# Fitting a minibinder to a DUF3151 family protein

A protein surface that mixes charged and oily side chains poses a chemical problem. Covering its nonpolar groups releases water favorably, but covering a charge is costly unless a partner replaces that water. The target here, a DUF3151 family protein from Actinomycetota, presented such a surface to a 65-residue minibinder.

Target sequence: MSANVNLSGVGPADMRLPEVDTQLTAALDSALNQCDRDRRSAVVQLVAANPTYLEGWAWMGALGRDTMDSYMAYRVGYHRGLDALRGNGWKGSGYVRWSHLPNRGFLKCLQGLAKTSRLIGDNAEADRCEQFLLQLDPSHTF

Starting binder: MDEDEVELIMLLETLATIMKSKFGFPDDPDSKFIDEMLKEAQEIYKNNPNKSFSDIIIEVMKKFN

The two are predicted to dock like this:
Amino acid sequence: MSANVNLSGVGPADMRLPEVDTQLTAALDSALNQCDRDRRSAVVQLVAANPTYLEGWAWMGALGRDTMDSYMAYRVGYHRGLDALRGNGWKGSGYVRWSHLPNRGFLKCLQGLAKTSRLIGDNAEADRCEQFLLQLDPSHTF
Amino acid sequence: MDEDEVELIMLLETLATIMKSKFGFPDDPDSKFIDEMLKEAQEIYKNNPNKSFSDIIIEVMKKFN
């Protein structure tokens, strides 16, 4: 079944974050190709220069030095992702689908926040994040 | 911003989130308390750049419990 048919004005419109500058995605690829010792630092430098780059925060979470470090990066990226959604007109009800690649940075941060919340024992926050993921994209398995 | 600022923002935003959850939404009576906790976390970080954020958060939570 094709999910691409969009009947504007019938149901909630999909939220589609803007395309990321290809220079930025290339810089991320370069940072991730650093040796294990330098990789996290290269991503931190990228995020320092581009603090609204949600995929950057998601990778800081993935490369976290311990569980709390990952949680903190996902938390910041999640909040900045909410800012980005709202700044692009999201009112809290539109879908934020995984199939739209620019949405993935936010969704990765929210998924990481759910997982790390569970690991640190904050089950209420983990449950909230998991339910939020389902609301945002009910057709994707997180 | 620079690398140290990224690390500090991670620490401070997380601590602020935890404290809002634990003490309710901050208003004027609670803001001094949160500010003191954030200043302490920042001081520990600056004086102990190799200490984990986990340990900093635990240390601050113990001090202000």

All structures and outcomes were computed, and none was confirmed by experiment. Each step made substitutions in the parent, meaning the best binder so far. The starting binder could not be placed reliably on the target.

## Step 1: Ser14, Leu37 and Phe57

Serine in place of Thr14, leucine in place of Met37 and phenylalanine in place of Ile57 were together predicted to be detrimental to binding. They lay in helices 1, 2 and 3, respectively. Neither parent nor variant had a dependable pose, so contacts could not explain the loss. The starting binder remained the parent.

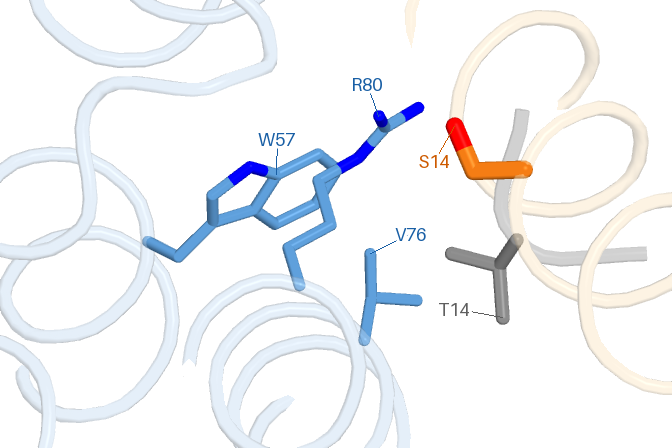
Serine (orange) in place of Thr14 (gray), with target Trp57, Val76 and Arg80 (blue) and the old binder laid onto the new pose. Only one of the repeated predictions is pictured each time, with dashes for its possible hydrogen bonds; the text goes by what most predictions agree on, which may be fewer bonds.

## Step 2: Ala17 and Phe57

Swapped into the parent, alanine in place of Thr17 and phenylalanine in place of Ile57 boosted predicted binding. A defined pose emerged, with Ala17 of helix 1 against target Arg75 and Phe57 of helix 3 against target Met68. Alanine favors helices and permits close approach, while an aromatic ring suits methionine's pliable side chain. Either could have contributed, and both were carried forward.

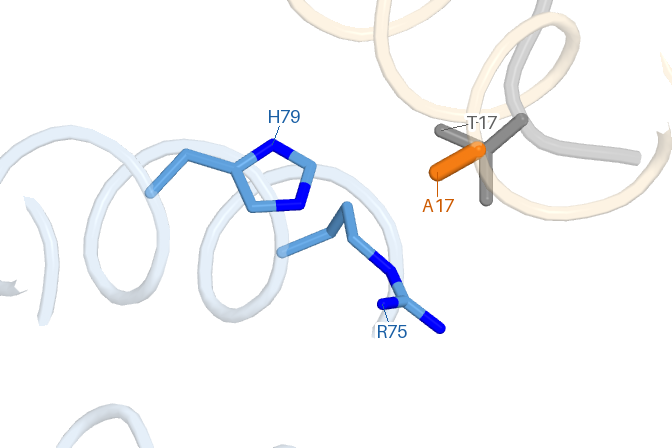
Alanine in place of Thr17, with target Arg75 and His79.

## Step 3: Tyr10 and Ile57

With tyrosine in place of Met10 and isoleucine in place of Phe57, the binder was predicted to hold the target far less firmly. From helix 1, Met10 had nestled among target Trp57, Asp69, Met72, Ala73 and Val76; the variant had no reliable placement. A rigid ring may have fitted that hollow poorly, although the reversion beside target Met68 could also have mattered.

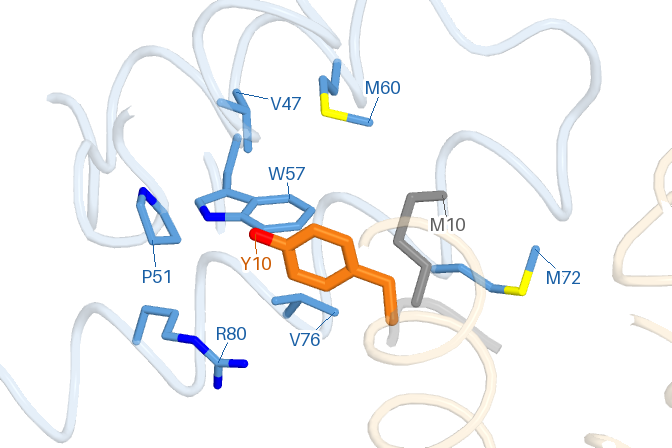
Tyrosine in place of Met10, overlaid on the parent's pose with target Trp57, Met72 and Val76.

## Step 4: Gln10

For this binder, glutamine in place of Met10 greatly hindered predicted binding. The pose again became uncertain, this time through a single substitution. Glutamine has about methionine's reach but ends in a polar amide, so the largely nonpolar hollow probably demanded hydrophobic character as well as length.

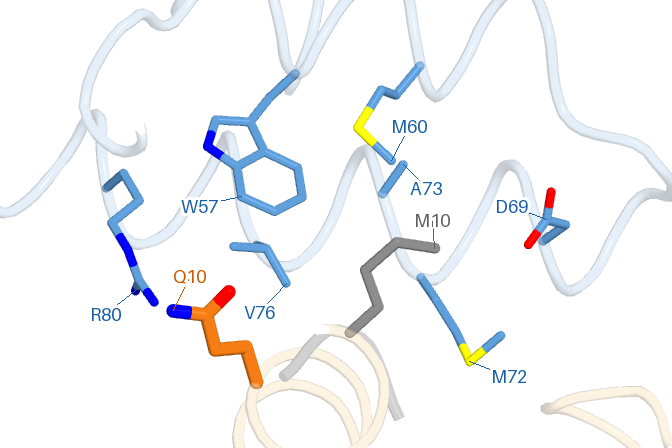
Glutamine in place of Met10, overlaid on the parent's pose with target Trp57, Met72 and Ala73.

## Step 5: Ser6, Val17 and Tyr57

Serine in place of Val6, valine in place of Ala17 and tyrosine in place of Phe57 were predicted to be highly detrimental to binding. Val6, in helix 1, had rested on target Val47, Ala48 and Trp57, and no trustworthy pose remained. Possible causes included lost nonpolar packing there, crowding at target Arg75 and an unsatisfied hydroxyl near target Met68.

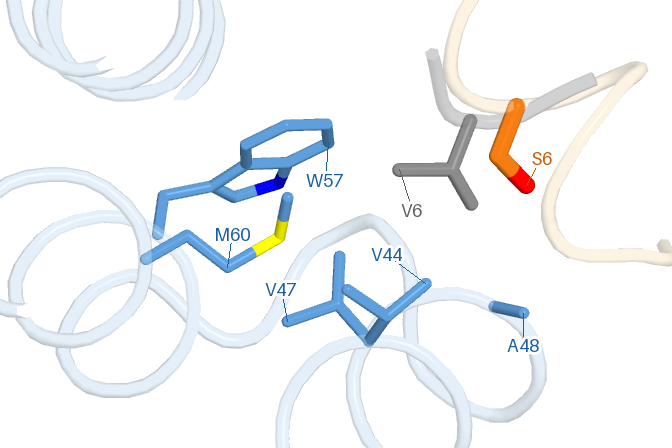
Serine in place of Val6, overlaid on the parent's pose with target Val47, Ala48 and Trp57.

## Step 6: Phe6 and Ile54

Introduced into the parent, phenylalanine in place of Val6 and isoleucine in place of Ser54 severely impaired modelled binding. Ser54, in helix 3, had hydrogen-bonded to target Asp66 and touched target Met68. Isoleucine lacks that hydroxyl, and phenylalanine may have overfilled valine's space, but the variant's position was too uncertain to tell.

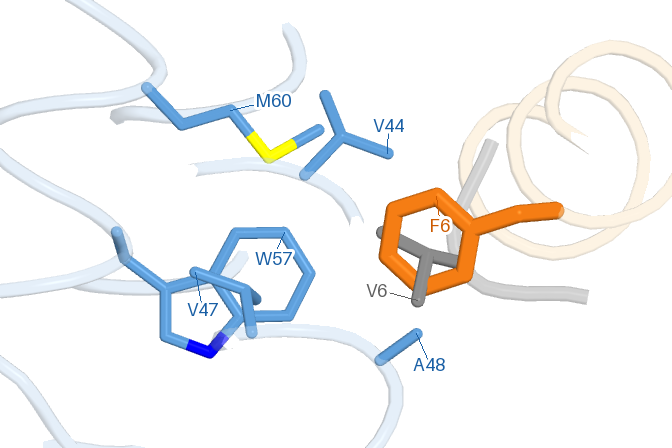
Phenylalanine in place of Val6, with target Val44, Ala48 and Trp57.

## Step 7: Lys3 and Pro18

With lysine in place of Glu3 and proline in place of Ile18, the binder was expected to hold the target much less firmly. Glu3 had touched target Val44 and hydrogen-bonded to target Gln45, while Ile18 had met target Tyr71. No clear pose survived. Proline may have distorted helix 1, and the charge reversal near its start may have added to the damage.

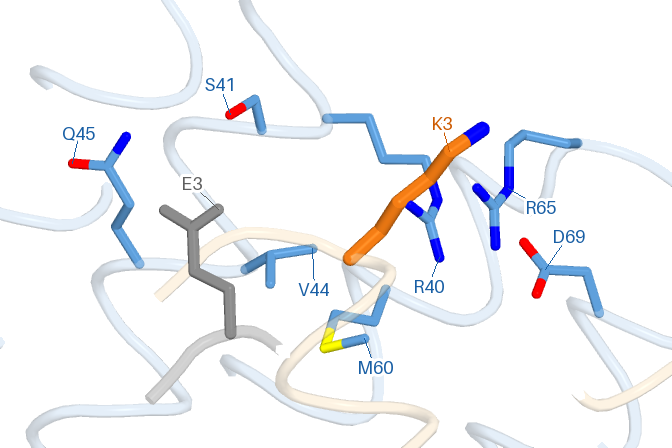
Lysine in place of Glu3, overlaid on the parent's pose with target Arg40, Val44 and Gln45.

## Step 8: Tyr7

Tyrosine in place of Glu7 helped predicted binding. This helix 1 glutamate had formed salt bridges with target Arg40 and Arg65, but had also sat near the negative charge of target Asp69. Tyrosine kept both arginines as partners, hydrogen-bonding to the first and lying against the second and target Val44. Relief of repulsion and added packing plausibly outweighed losing the salt bridges and Val6's contact with target Val47. Tyr7 joined the parent.

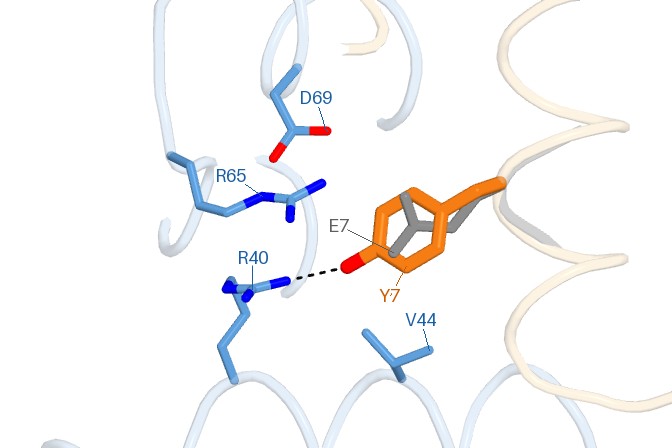
Tyrosine in place of Glu7, with target Arg40, Val44, Arg65 and Asp69.

## Step 9: Asn3 and Asn10

Applied to this binder, asparagine in place of both Glu3 and Met10 was predicted to be detrimental to binding. The pose shifted: residue 3 moved from target Val44 to Gln45, and residue 10 left its hollow for target Pro51. Tyr7 lost its hydrogen bond to target Arg40 and settled on target Val47 and Trp57. The new contacts apparently did not repay those surrendered.

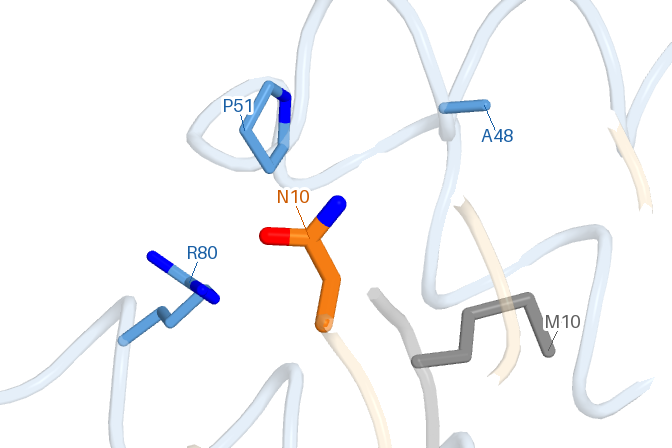
Asparagine in place of Met10, with target Ala48, Pro51 and Arg80 and the old binder laid onto the new pose.

## Step 10: Arg13 and Lys57

Swapped into the parent, arginine in place of Glu13 and lysine in place of Phe57 sharply impaired predicted binding. Glu13, in helix 1, had formed a salt bridge with target Arg80; the variant had no settled position. Arginine probably turned attraction into repulsion, while lysine brought a charge where a ring had covered target Met68.

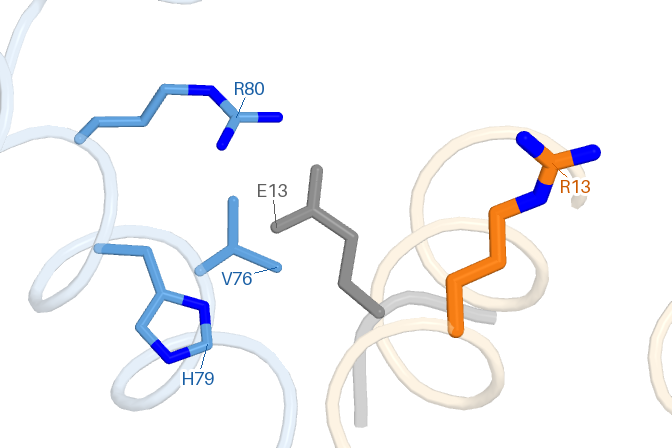
Arginine in place of Glu13, overlaid on the parent's pose with target Val76, His79 and Arg80.

## Step 11: Ile10, Glu17 and Leu54

With isoleucine in place of Met10, glutamate in place of Ala17 and leucine in place of Ser54, the modelled binder held the target far less firmly. Its placement became unreliable. Glutamate might have paired with target Arg75, but branching in the methionine's hollow, extra bulk at position 17 or losing the hydrogen bond to target Asp66 could have outweighed that.

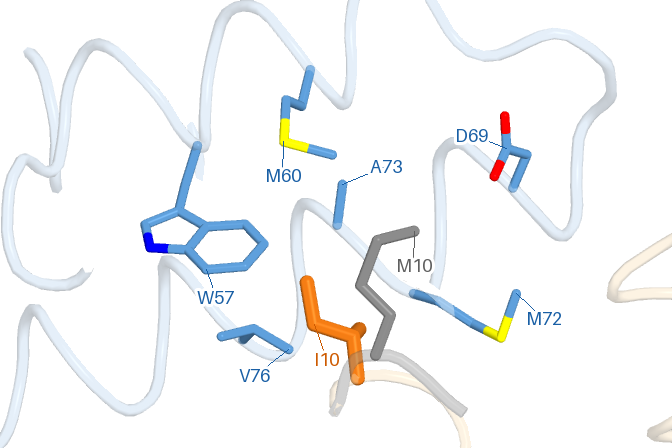
Isoleucine in place of Met10, overlaid on the parent's pose with target Trp57, Met60 and Met72.

## Step 12: Lys3 and Ile11

Lysine in place of Glu3 and isoleucine in place of Leu11 strongly hindered computed binding. Glu3 had rested on target Val44 and Leu11 had only grazed target Met72, modest contacts that hardly explained the loss of a defined pose. Repulsion from target arginines or isoleucine's weaker preference for helices may have contributed.

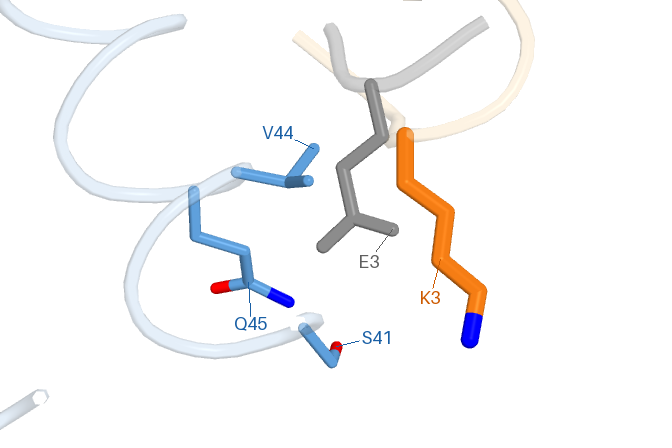
Lysine in place of Glu3, with target Ser41, Val44 and Gln45.

## Step 13: Arg3, Lys13 and Arg17

Arginine in place of Glu3, lysine in place of Glu13 and arginine in place of Ala17 were predicted to be very detrimental to binding. All three made helix 1 more positive, and positions 13 and 17 had faced target Arg80 and Arg75. Repulsion was a reasonable inference, although no credible pose remained to show it.

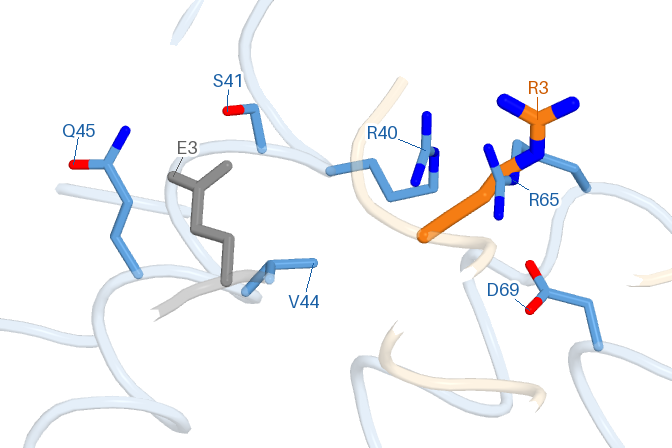
Arginine in place of Glu3, overlaid on the parent's pose with target Arg40, Val44 and Arg65.

## Step 14: Phe7, Asn10 and Gln53

Placed in the parent, phenylalanine in place of Tyr7, asparagine in place of Met10 and glutamine in place of Phe53 greatly impaired predicted binding. They removed the hydroxyl available to target Arg40, the methionine in the hollow and a helix 3 ring that had touched target Met72. The pose became indeterminate, and the effects could not be separated.

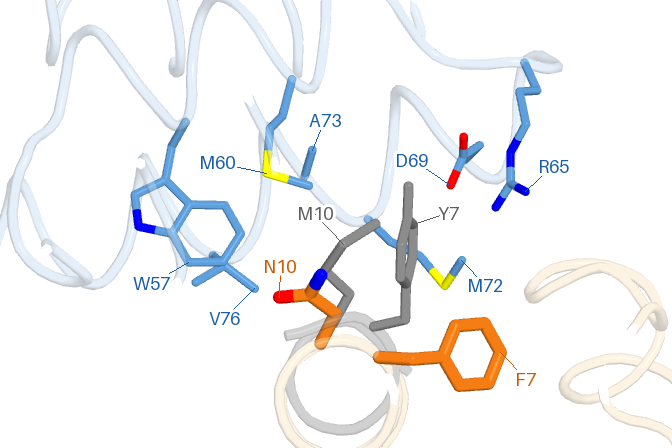
Asparagine in place of Met10 and phenylalanine in place of Tyr7, overlaid on the parent's pose with target Trp57, Arg65 and Met72.

## Step 15: Ala14, Val18 and Asp21

With alanine in place of Thr14, valine in place of Ile18 and aspartate in place of Ser21, the binder was predicted to hold the target far more firmly. Thr14 had touched target Tyr71 and Met72, and alanine kept only the latter. Ile18 had merely brushed target Tyr71, whereas valine packed against it and target Arg75. Ser21 had lacked a steady partner, but aspartate formed a salt bridge with that arginine.

Elsewhere, Glu3 gained a salt bridge to target Arg40, Lys22 gained one to target Asp122, and Ala17 reached target His79, while Met10 lost contact with target Met60 and Asp69. Smaller side chains and a complementary charge may together have seated helix 1 better. All three substitutions were kept, with their individual contributions unresolved.

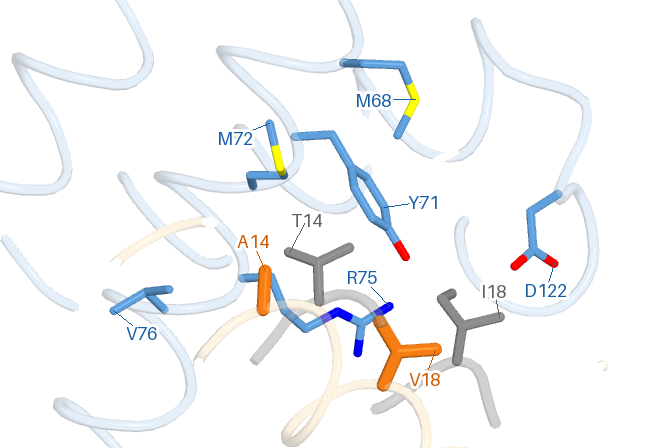
Alanine in place of Thr14 and valine in place of Ile18, with target Tyr71, Met72 and Arg75.

## Step 16: Arg22 and Ile29

For this binder, arginine in place of Lys22 and isoleucine in place of Pro29 were roughly neutral for predicted binding. Arginine did not maintain the salt bridge to target Asp122, suggesting that this pair contributed little. Loop position 29 had no consistent target contact before or after. The parent was retained.

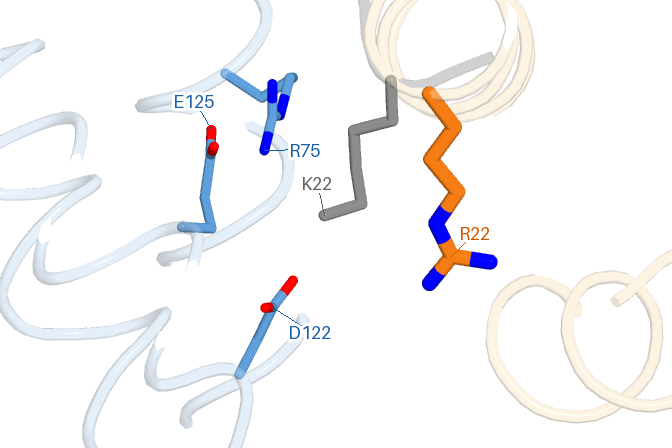
Arginine in place of Lys22, with target Arg75, Asp122 and Glu125.

## Step 17: Gln10, His11 and Asp13

Glutamine in place of Met10, histidine in place of Leu11 and aspartate in place of Glu13 were predicted to be severely detrimental to binding. No dependable pose remained. Glutamine alone had harmed an earlier parent and may have sufficed here. Histidine also added polarity near target Met72, and the shorter aspartate might have failed to reach target Arg80.

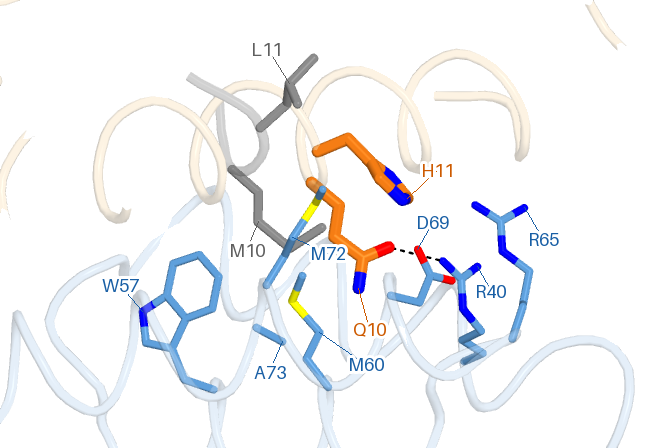
Glutamine in place of Met10 and histidine in place of Leu11, overlaid on the parent's pose with target Trp57, Met72 and Ala73.

## The design with Tyr7, Ala14, Ala17, Val18, Asp21 and Phe57

The best design came from step 15 and also carried the substitutions of steps 2 and 8. Its predicted binding was far better than the starting binder's, and its interface was modelled with confidence.

Final binder: MDEDEVYLIMLLEALAAVMKDKFGFPDDPDSKFIDEMLKEAQEIYKNNPNKSFSDIFIEVMKKFN

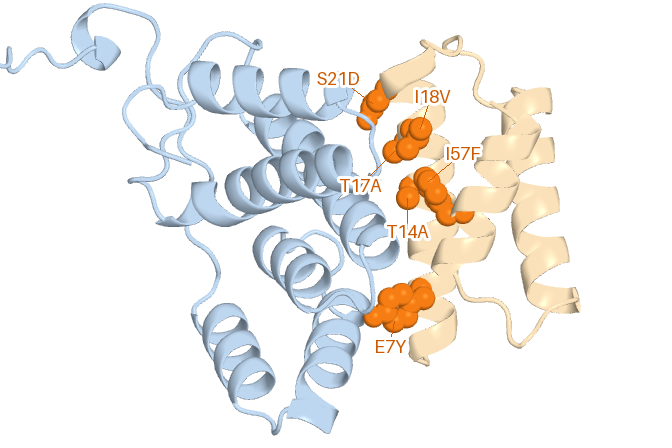
The final complex, with the target pale blue, the binder pale orange and side chains that differ from the start as orange spheres.

## What the target wanted from a binder

The predictions favored a nonpolar center on helix 1: flexible Met10 against target Trp57, Met72 and Ala73, with Val6 on target Val44 and Ala48. At position 7, tyrosine suited the mixed charges better than glutamate. Only positions 7 and 10 were tested alone, so the other preferences were less certain.

Compact Ala14, Ala17 and Val18 were favored along target Tyr71, Met72, Arg75 and His79, while acidic Glu3, Glu13 and Asp21 paired with target Arg40, Arg80 and Arg75, respectively. On helix 3, Ser54 offered a hydrogen bond to target Asp66, and hydrophobic Phe57 and Ile58 covered target Met68.

The predictions argued against polar residues at position 10, positive charges facing the target's arginines, proline within helix 1, and bulky nonpolar replacements for Ser54.